Researcher: The target is the DNA mismatch repair protein MutT from Rhizobium: MEKPTSDPQQPSQPQSQQIGAICMRSQADGPEVLMITTRDTRRWMIPKGWPIDGLTPQEVAEREAWEEAGVVGKVKRKVFGEFRYVKILSDGREIEPLVSVYLIKVRRRKKRFPEMAERNVIWMKPAEAARHVREPELRKLLLAVARRFGGHHDLSPS

The starting design is a 78-residue minibinder: QRFNYGGGADKDVADMEFFFEQYTKAVKELGISAADFAAAYKFVKHELVPLLRQRPTADELREAIKALLREFLRQRRQ

Backbone model:
């Protein structure tokens, strides 16, 4: 008999860490961010995934942005922020991954990419993207993009 | 031809595009279904990071991908 644990094992365990990417482009009326749909629930989210042995977090962010959204771009070295979300595992257990988020300045987006058949990929204004995500901390990060890169700023590689 | 890198972040992306090209060819050679394409990609990609750092030829990479795709298919038949 499988039973749910009566206690969450560790609701904020550090080993449940992921890497995410806010992929940005400049437009005349401000920045846009690239949003994807999740596979199971078809909710709007940023590209993200688990760490990969032998890769830096920046390299993981690049790979997830490529694999999930077809993004080719420049990853900023410094982490932009973090957010937590609730993930229900296939056996019903609940974990709460912490996602370290990196900015990517998009240079181009390819039409053919690994997950193209499973993902819708749309450019959104950061404030619009913030209204479509369910995670309060991710909403804050998307709004921070609007504040930091609003107006006519160009996203330069550093 | 050997696995080639661009500079900086472009170097890493050129590697991923090269890998994707070889993966796509291997999928066609083994007849992997469209339904399995993305799941098989995720299975293969994590196993090949060390090989990619060794700068394999296209043939070496494709053969390694095919070996992993056969393992993927074997697991799904269970």
């Amino acid at each position: 008999m499988e039973k749910p644990t009566s206690d969450p094992q560790q609701p904020s365990q550090p080993q449940s860490q992921q890497i995410g990417a806010i992929c940005m482009r400049s437009q005349a009326d401000g920045p846009e961010v690239l949003m994807i749909t999740t596979r199971d629930t078809r909710r709007w989210m940023i590209p993200k995934g688990w760490p990969i042995d032998g890769l830096t977090p920046q390299e993981v962010a690049e790979r997830e942005a490529w694999e999930e959204a077809g993004v080719v771009g420049k990853v900023k070295r410094k982490v932009f922020g973090e957010f937590r979300y609730v993930k229900i595992l296939s056996d019903g257990r609940e974990i709460e991954p912490l996602v370290s988020v990196y900015l990517i300045k998009v240079r181009r987006r390819k039409k053919r990419f690994p997950e193209m058949a499973e993902r819708n990929v749309i450019w959104m204004k950061p404030a619009e993207a913030a209204r479509h995500v369910r995670e309060p901390e991710l909403r804050k990060l998307l709004l921070a993009v609007a504040r930091r890169f609003g107006g006519h700023h160009d996203l330069s590689p550093s | 031809q050997r696995f080639n890198y661009g500079g900086g972040a472009d170097k890493d992306v050129a590697d991923m595009e090269f890998f994707f090209e070889q993966y796509t060819k291997a999928v066609k050679e083994l007849g992997i279904s469209a339904a399995d394409f993305a799941a098989a990609y995720k299975f293969v990609k994590h196993e090949l990071v060390p090989l990619l750092r060794q700068r394999p030829t296209a043939d070496e990479l494709r053969e390694a991908i095919k070996a992993l795709l056969r393992e993927f298919l074997r697991q799904r038949r269970q």

How does it sit?

Modeller: Every structure and change in binding here is a prediction, not a measurement. Two binder helices meet the target. On the first, Met16, Glu17 and Phe20 gather around the target's Trp66, while Asp10 pairs with its Arg107. On the second, Tyr41 and Lys45 meet the target's Glu67, and Ala38 rests on its Glu118.

Researcher: How does swapping the binder's tyrosine 41 to glutamine change affinity?

Modeller: It is predicted to lower it. The tyrosine ring lies against the target's Glu67 and Pro114, a surface that a smaller, polar glutamine may cover poorly. That is an inference, since this mutant cannot be placed reliably.

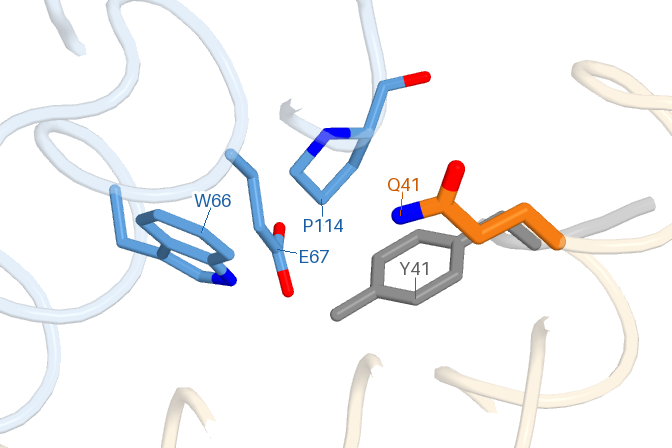
Tyrosine 41 to glutamine, with the old side chain gray, the new one orange, and target residues Trp66, Glu67 and Pro114 blue. The close-ups each come from a single predicted structure, whose polar contacts are dashed; the text goes by what most predictions agree on, which may be fewer bonds.

Researcher: How would you categorise glutamate 17 to methionine?

Modeller: As strongly affinity-enhancing in the prediction, so this mutant becomes the parent sequence. Glutamate touches the target's Trp66 and forms salt bridges with its Arg108 and Lys110. Methionine gives up the bridges and nestles against target Trp66, Val72 and Lys110, suggesting that this patch prefers a flexible, nonpolar chain. The binder also shifts, and its Tyr41 gains a hydrogen bond to target Glu67.

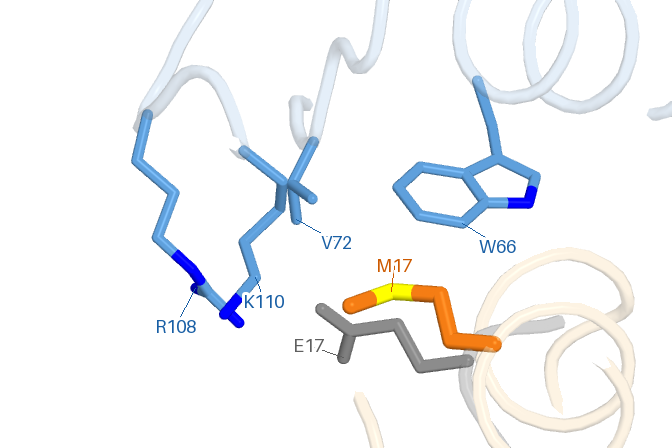
Glutamate 17 to methionine, beside target Trp66, Val72, Arg108 and Lys110.

Researcher: Can you tell me whether lysine 42 to arginine improves or worsens binding?

Modeller: It worsens predicted binding. In the parent sequence, this second-helix lysine already pairs with target Glu118, close to the positively charged target Arg39. Arginine keeps that pairing and presses against Arg39. The binder moves and its Asp12 loses a salt bridge to target Arg63, which may account for the cost.

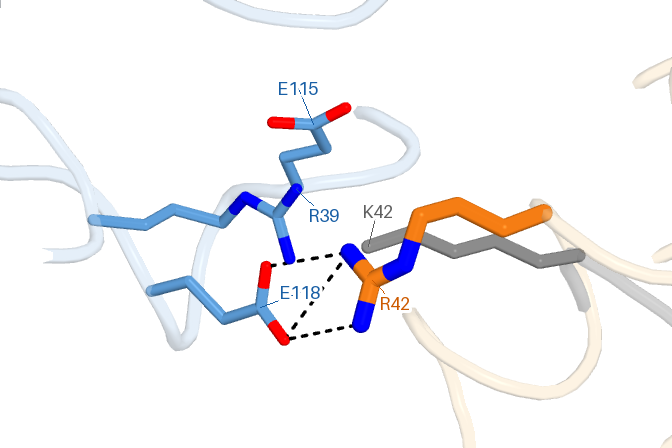
Lysine 42 to arginine, with target Arg39, Glu115 and Glu118.

Researcher: Would methionine 17 to phenylalanine, together with lysine 45 to methionine, be considered affinity-maturing?

Modeller: No, computed affinity erodes sharply. Phenylalanine keeps target Trp66 and Lys110 but lets go of Val72. On the second helix, methionine leans on target Arg63 and cannot replace lysine's salt bridge to target Glu67. The pose changes too, and this mutant alone cannot divide the blame.

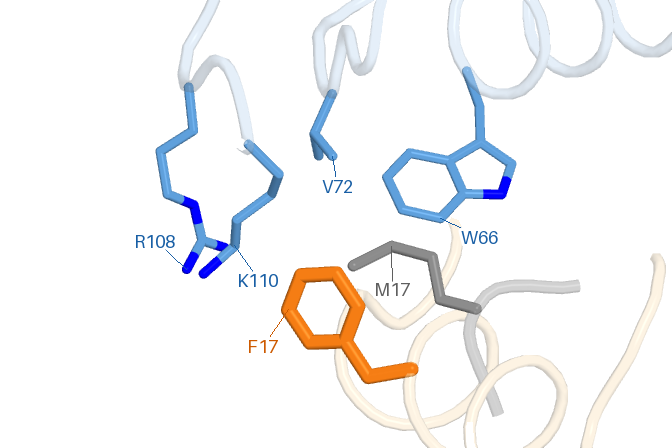
Methionine 17 to phenylalanine, near target Trp66, Val72, Arg108 and Lys110.

Researcher: Would you keep the alanine 38 to leucine mutant or drop it?

Modeller: Drop it; binding is expected to suffer. Alanine sits against target Glu118, and leucine reaches target Glu115 as well. Extra contact need not help, perhaps because a greasy side chain makes a poor neighbour for carboxylates that favor water.

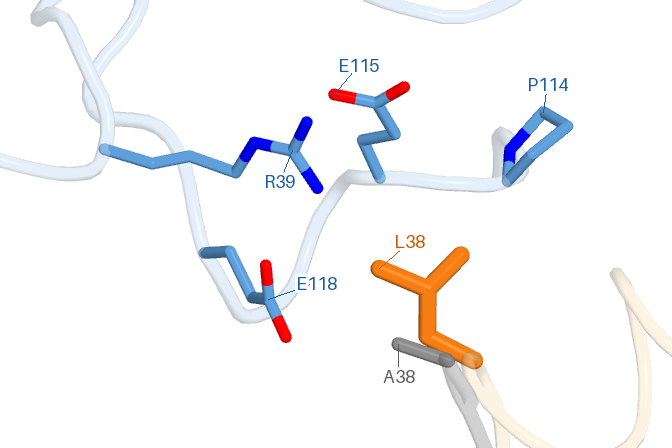
Alanine 38 to leucine, among target Arg39, Pro114, Glu115 and Glu118.

Researcher: After methionine 17 to leucine, how well does the design bind?

Modeller: Far less well, by the prediction. Leucine retains target Trp66 and Val72 but misses Lys110, and as the binder shifts, its Tyr41 loses the hydrogen bond to target Glu67. Being nonpolar is apparently not enough; methionine's unbranched shape may matter.

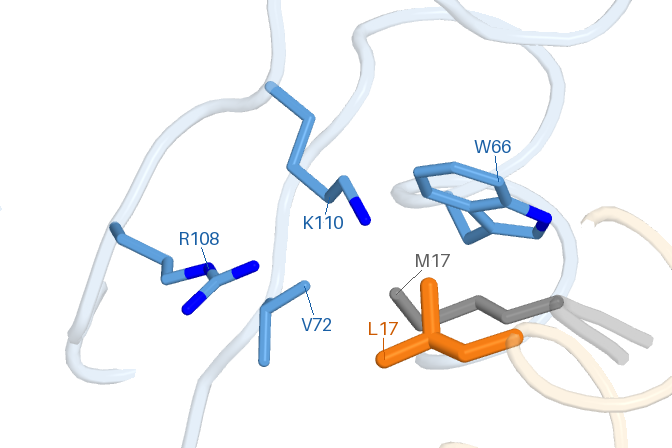
Methionine 17 to leucine, with target Trp66, Val72, Arg108 and Lys110.

Researcher: How does lysine 11 to methionine, combined with aspartate 12 to glutamate, change affinity?

Modeller: It lowers modelled affinity greatly. On the first helix, lysine has no steady partner, and methionine only grazes target Leu55 and Glu59. Aspartate touches target Leu55 and pairs with target Arg63, whereas glutamate holds neither in the altered pose. The lost pairing could matter, but the swaps' effects are not separated.

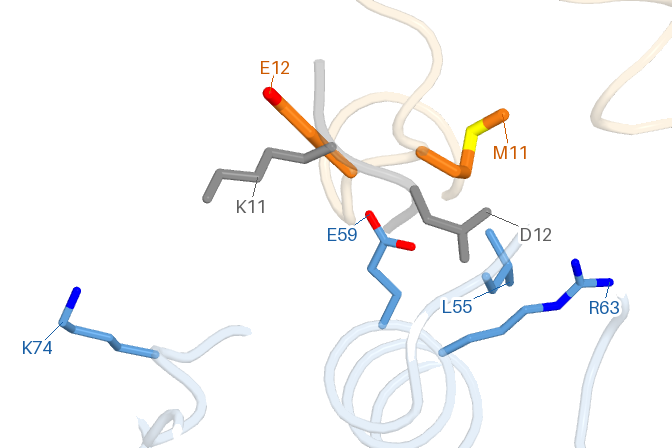
Lysine 11 to methionine and aspartate 12 to glutamate, with target Leu55, Glu59, Arg63 and Lys74.

Researcher: Is lysine 45 to methionine alone enhancing, reducing or neutral for affinity?

Modeller: Strongly reducing, as computed. Methionine removes a positive charge near target Arg63 and settles against that residue, but the salt bridge to target Glu67 disappears and the binder moves. The bridge seems worth more than the relief from repulsion. This swap could also explain the earlier double mutant, leaving phenylalanine's effect at binder position 17 unknown.

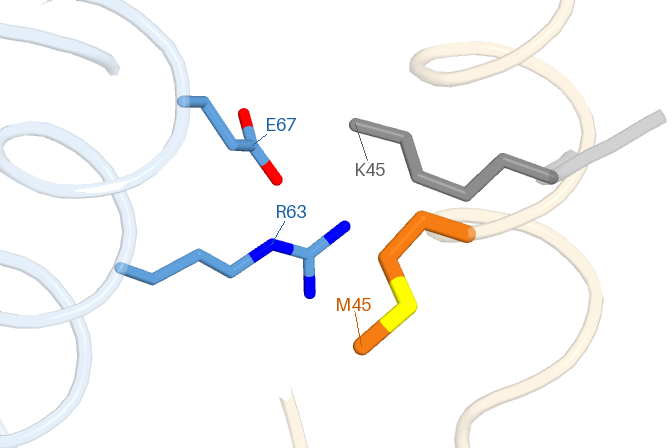
Lysine 45 to methionine, beside target Arg63 and Glu67.

Researcher: Does tyrosine 5 to leucine with lysine 42 to arginine improve or worsen binding?

Modeller: It is predicted to worsen it. Binder position 5 lies in a loop, with no lasting target contact either way. Arginine again keeps target Glu118 and leans on Arg39, while a shift costs binder Tyr41 its hydrogen bond. The outcome resembles that of arginine alone, so leucine shows no sign of compensating.

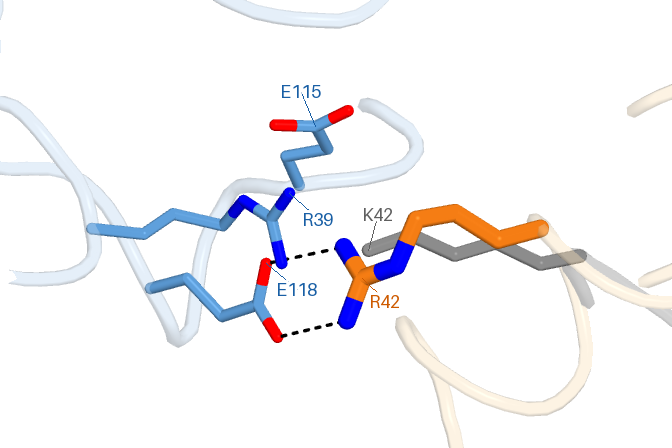
The lysine 42 to arginine swap, near target Arg39, Glu115 and Glu118.

Researcher: Would phenylalanine 20 to isoleucine count as affinity-maturing?

Modeller: No, predicted affinity falls steeply. This first-helix ring fits against the target's Trp66 and its loop residues Arg112, Phe113 and Pro114. The mutant has no dependable pose, but a shorter, branched side chain presumably cannot span that surface as a flat ring does.

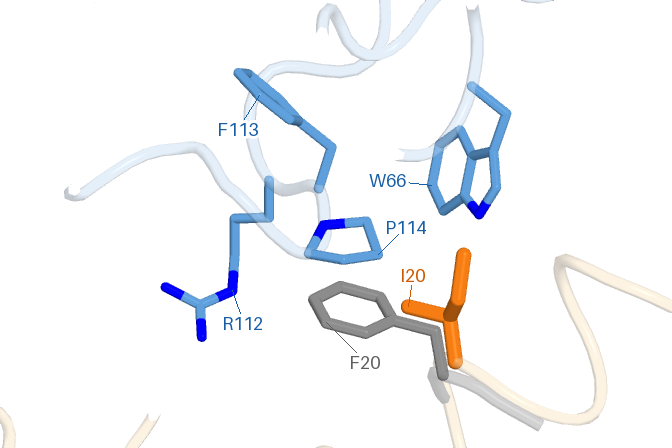
Phenylalanine 20 to isoleucine, laid onto the parent's pose, with target Trp66, Arg112, Phe113 and Pro114.

Researcher: Would you keep or drop aspartate 12 to leucine plus valine 13 to tyrosine?

Modeller: Keep it; modelled binding improves, making this the parent sequence. Leucine trades aspartate's contacts with target Leu55 and Arg63 for one with Glu59. Where valine touches target Glu62 and Trp66, tyrosine stretches across target Glu62, Val72 and Gly73, hydrogen-bonding to that glycine's backbone. The binder resettles, bringing its Met16 onto target Trp66. Tyrosine's reach is a plausible reason, though neither swap can be credited alone.

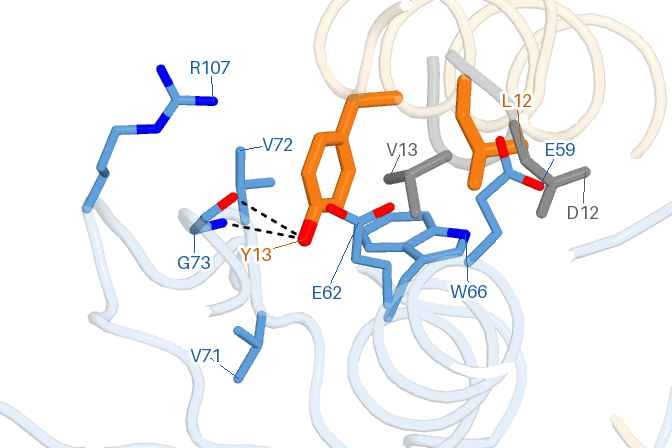
Aspartate 12 to leucine and valine 13 to tyrosine, with target residues including Glu59, Glu62, Trp66, Val72 and Gly73.

Researcher: After phenylalanine 37 to tyrosine, how well does it bind?

Modeller: Much less well, according to the prediction. Both rings merely brush target Pro114 from the second helix, so the contacts don't explain why an added hydroxyl costs so much.

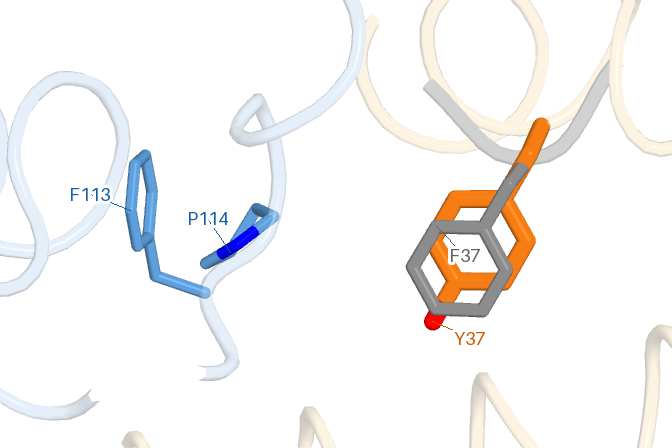
Phenylalanine 37 to tyrosine, near target Phe113 and Pro114.

Researcher: How does lysine 42 to arginine change affinity in the current parent sequence?

Modeller: It raises predicted affinity, and the swap is carried forward. Here lysine sits near target Arg39 with no salt bridge to target Glu118. Arginine restores that bridge while lying against Arg39. In the earlier parent sequence lysine already made the bridge, so arginine probably had less to offer. The same swap can help or hurt depending on the rest of the binder.

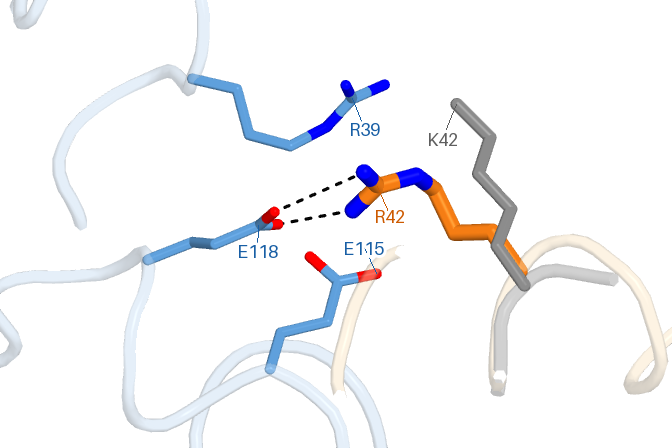
Lysine 42 to arginine, alongside target Arg39, Glu115 and Glu118.

Researcher: How would you categorise valine 49 to histidine with arginine 53 to histidine?

Modeller: As affinity-reducing in the model. On the second helix, valine rests on target Leu55, while its replacement only skims target Asp53. Arginine's faint contact with target Gly54 vanishes, and binder Leu48 comes away from target Arg63. Lost nonpolar packing may be responsible, but either swap could contribute.

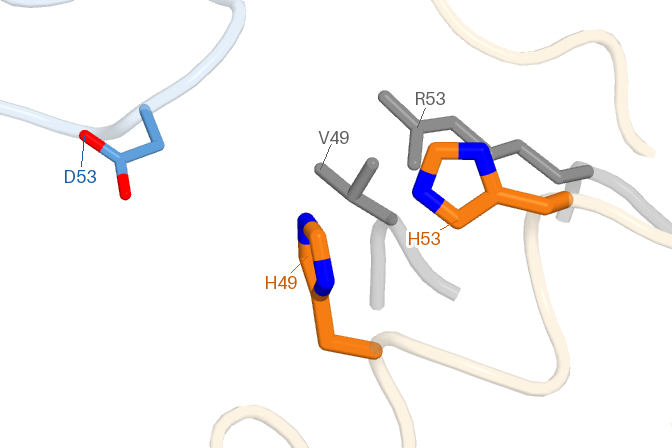
Valine 49 to histidine and arginine 53 to histidine near target Asp53, with the old binder laid onto the new pose.

Researcher: Can you tell me whether phenylalanine 37 to isoleucine improves or worsens binding?

Modeller: It worsens computed binding severely. A glancing contact with target Pro114 goes, and the pose shifts. Since tyrosine also fares badly, phenylalanine may support the binder's own structure, though the target contacts cannot establish that.

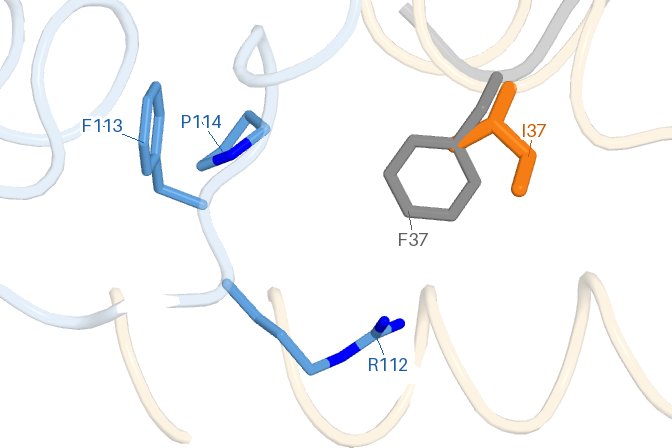
Phenylalanine 37 to isoleucine, with target Arg112, Phe113 and Pro114.

Researcher: Would tyrosine 41 to phenylalanine be an affinity-maturing swap?

Modeller: No, it is expected to erode affinity. The ring still lies on target Glu67 and Pro114, but without the hydroxyl there is no hydrogen bond to that glutamate. Binder Val49 also loses target Leu55. Taken with the glutamine mutant, this suggests that both ring and hydroxyl count.

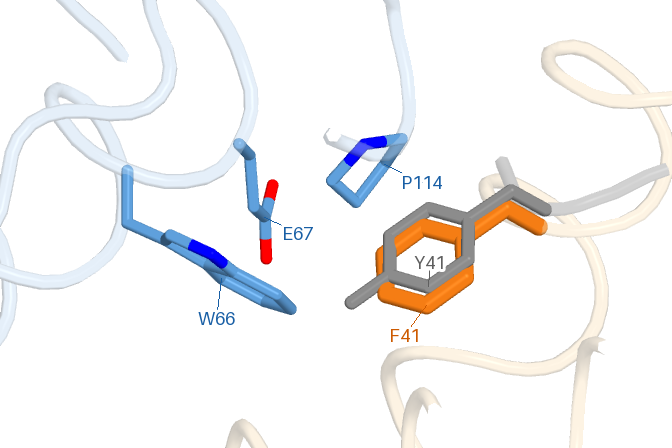
Tyrosine 41 to phenylalanine, beside target Trp66, Glu67 and Pro114.

Researcher: Would you keep or drop alanine 9 to arginine?

Modeller: Either way; predicted binding hardly shifts, so the parent sequence stays. This first-helix alanine scarcely reaches target Glu62, and arginine finds no steady partner. A nearby opposite charge does not guarantee a salt bridge.

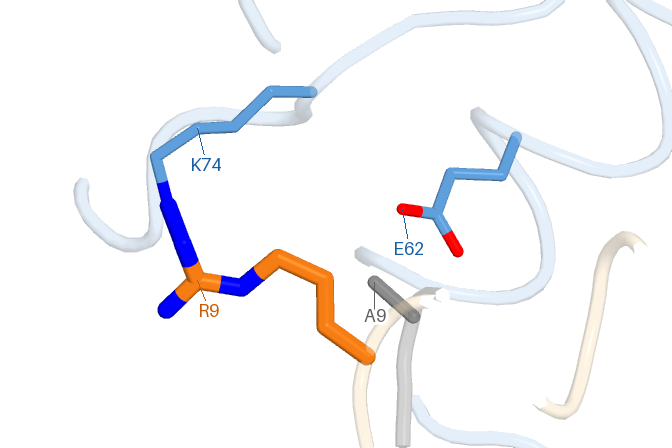
Alanine 9 to arginine, near target Glu62 and Lys74.

Researcher: After lysine 45 to tyrosine, how well does the mutant bind?

Modeller: Far less well, as modelled. Lysine makes a salt bridge to target Glu67 and a backbone hydrogen bond with target Arg63, while tyrosine just lies against that arginine. Binder Tyr41 loses its hydrogen bond, and binder Leu48 and Val49 lose packing. As with methionine, the missing positive charge is a likely cause.

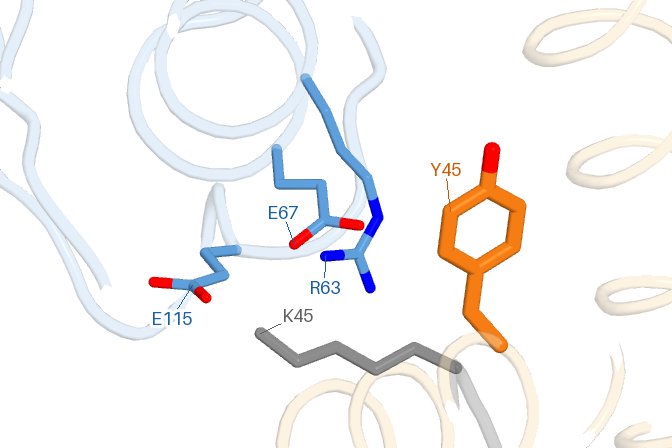
Lysine 45 to tyrosine, with target Arg63, Glu67 and Glu115.

Researcher: How does alanine 9 to leucine with phenylalanine 20 to arginine change affinity?

Modeller: It is predicted to lower it greatly, and the mutant cannot be positioned with confidence. Alanine only brushes target Glu62, whereas phenylalanine covers the surface from target Trp66 to the loop around Phe113. Replacing that ring with a charge is the likelier cause, given the single swaps at these positions, but it is not isolated here.

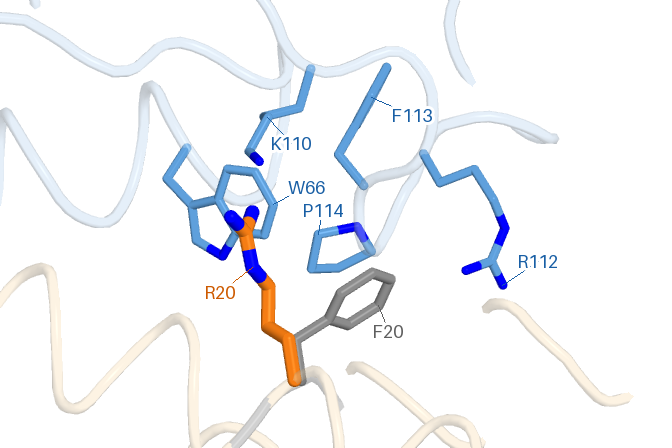
Phenylalanine 20 to arginine, laid onto the parent's pose, with target Trp66, Lys110, Arg112, Phe113 and Pro114.

Researcher: Which design comes out best overall?

Modeller: The one carrying aspartate 12 to leucine, valine 13 to tyrosine, glutamate 17 to methionine and lysine 42 to arginine. It is predicted to bind far better than the start, with a confidently modelled interface. Its sequence is: QRFNYGGGADKLYADMMFFFEQYTKAVKELGISAADFAAAYRFVKHELVPLLRQRPTADELREAIKALLREFLRQRRQ

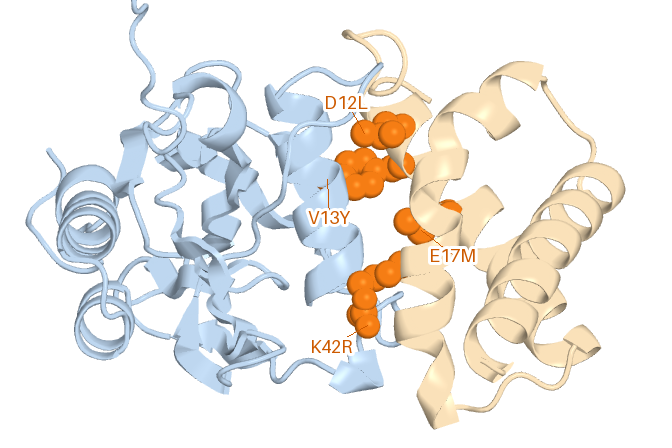
The whole final complex, with the target pale blue, the binder pale orange and the side chains that differ from the start as orange spheres.

Researcher: What does this target want from a binder?

Modeller: On the binder's first helix, the predictions favor nonpolar cover for target Trp66: a flexible methionine at 17 and an aromatic phenylalanine at 20, beside binder Met16. They also favor leucine 12 and tyrosine 13 as a pair, with the tyrosine reaching the backbone of target Gly73.

On the second helix, they favor partners for the target's glutamates: tyrosine's ring and hydroxyl at 41 and a positive lysine at 45 for Glu67, and arginine at 42 for Glu118 when lysine fails to make that bridge. Binder Phe37, a small Ala38 and probably the nonpolar Val49 are best retained.

They disfavor glutamate or leucine at binder position 17, losing the ring at 20, adding greasy bulk at 38, removing the hydroxyl at 41 and giving up the charge at 45.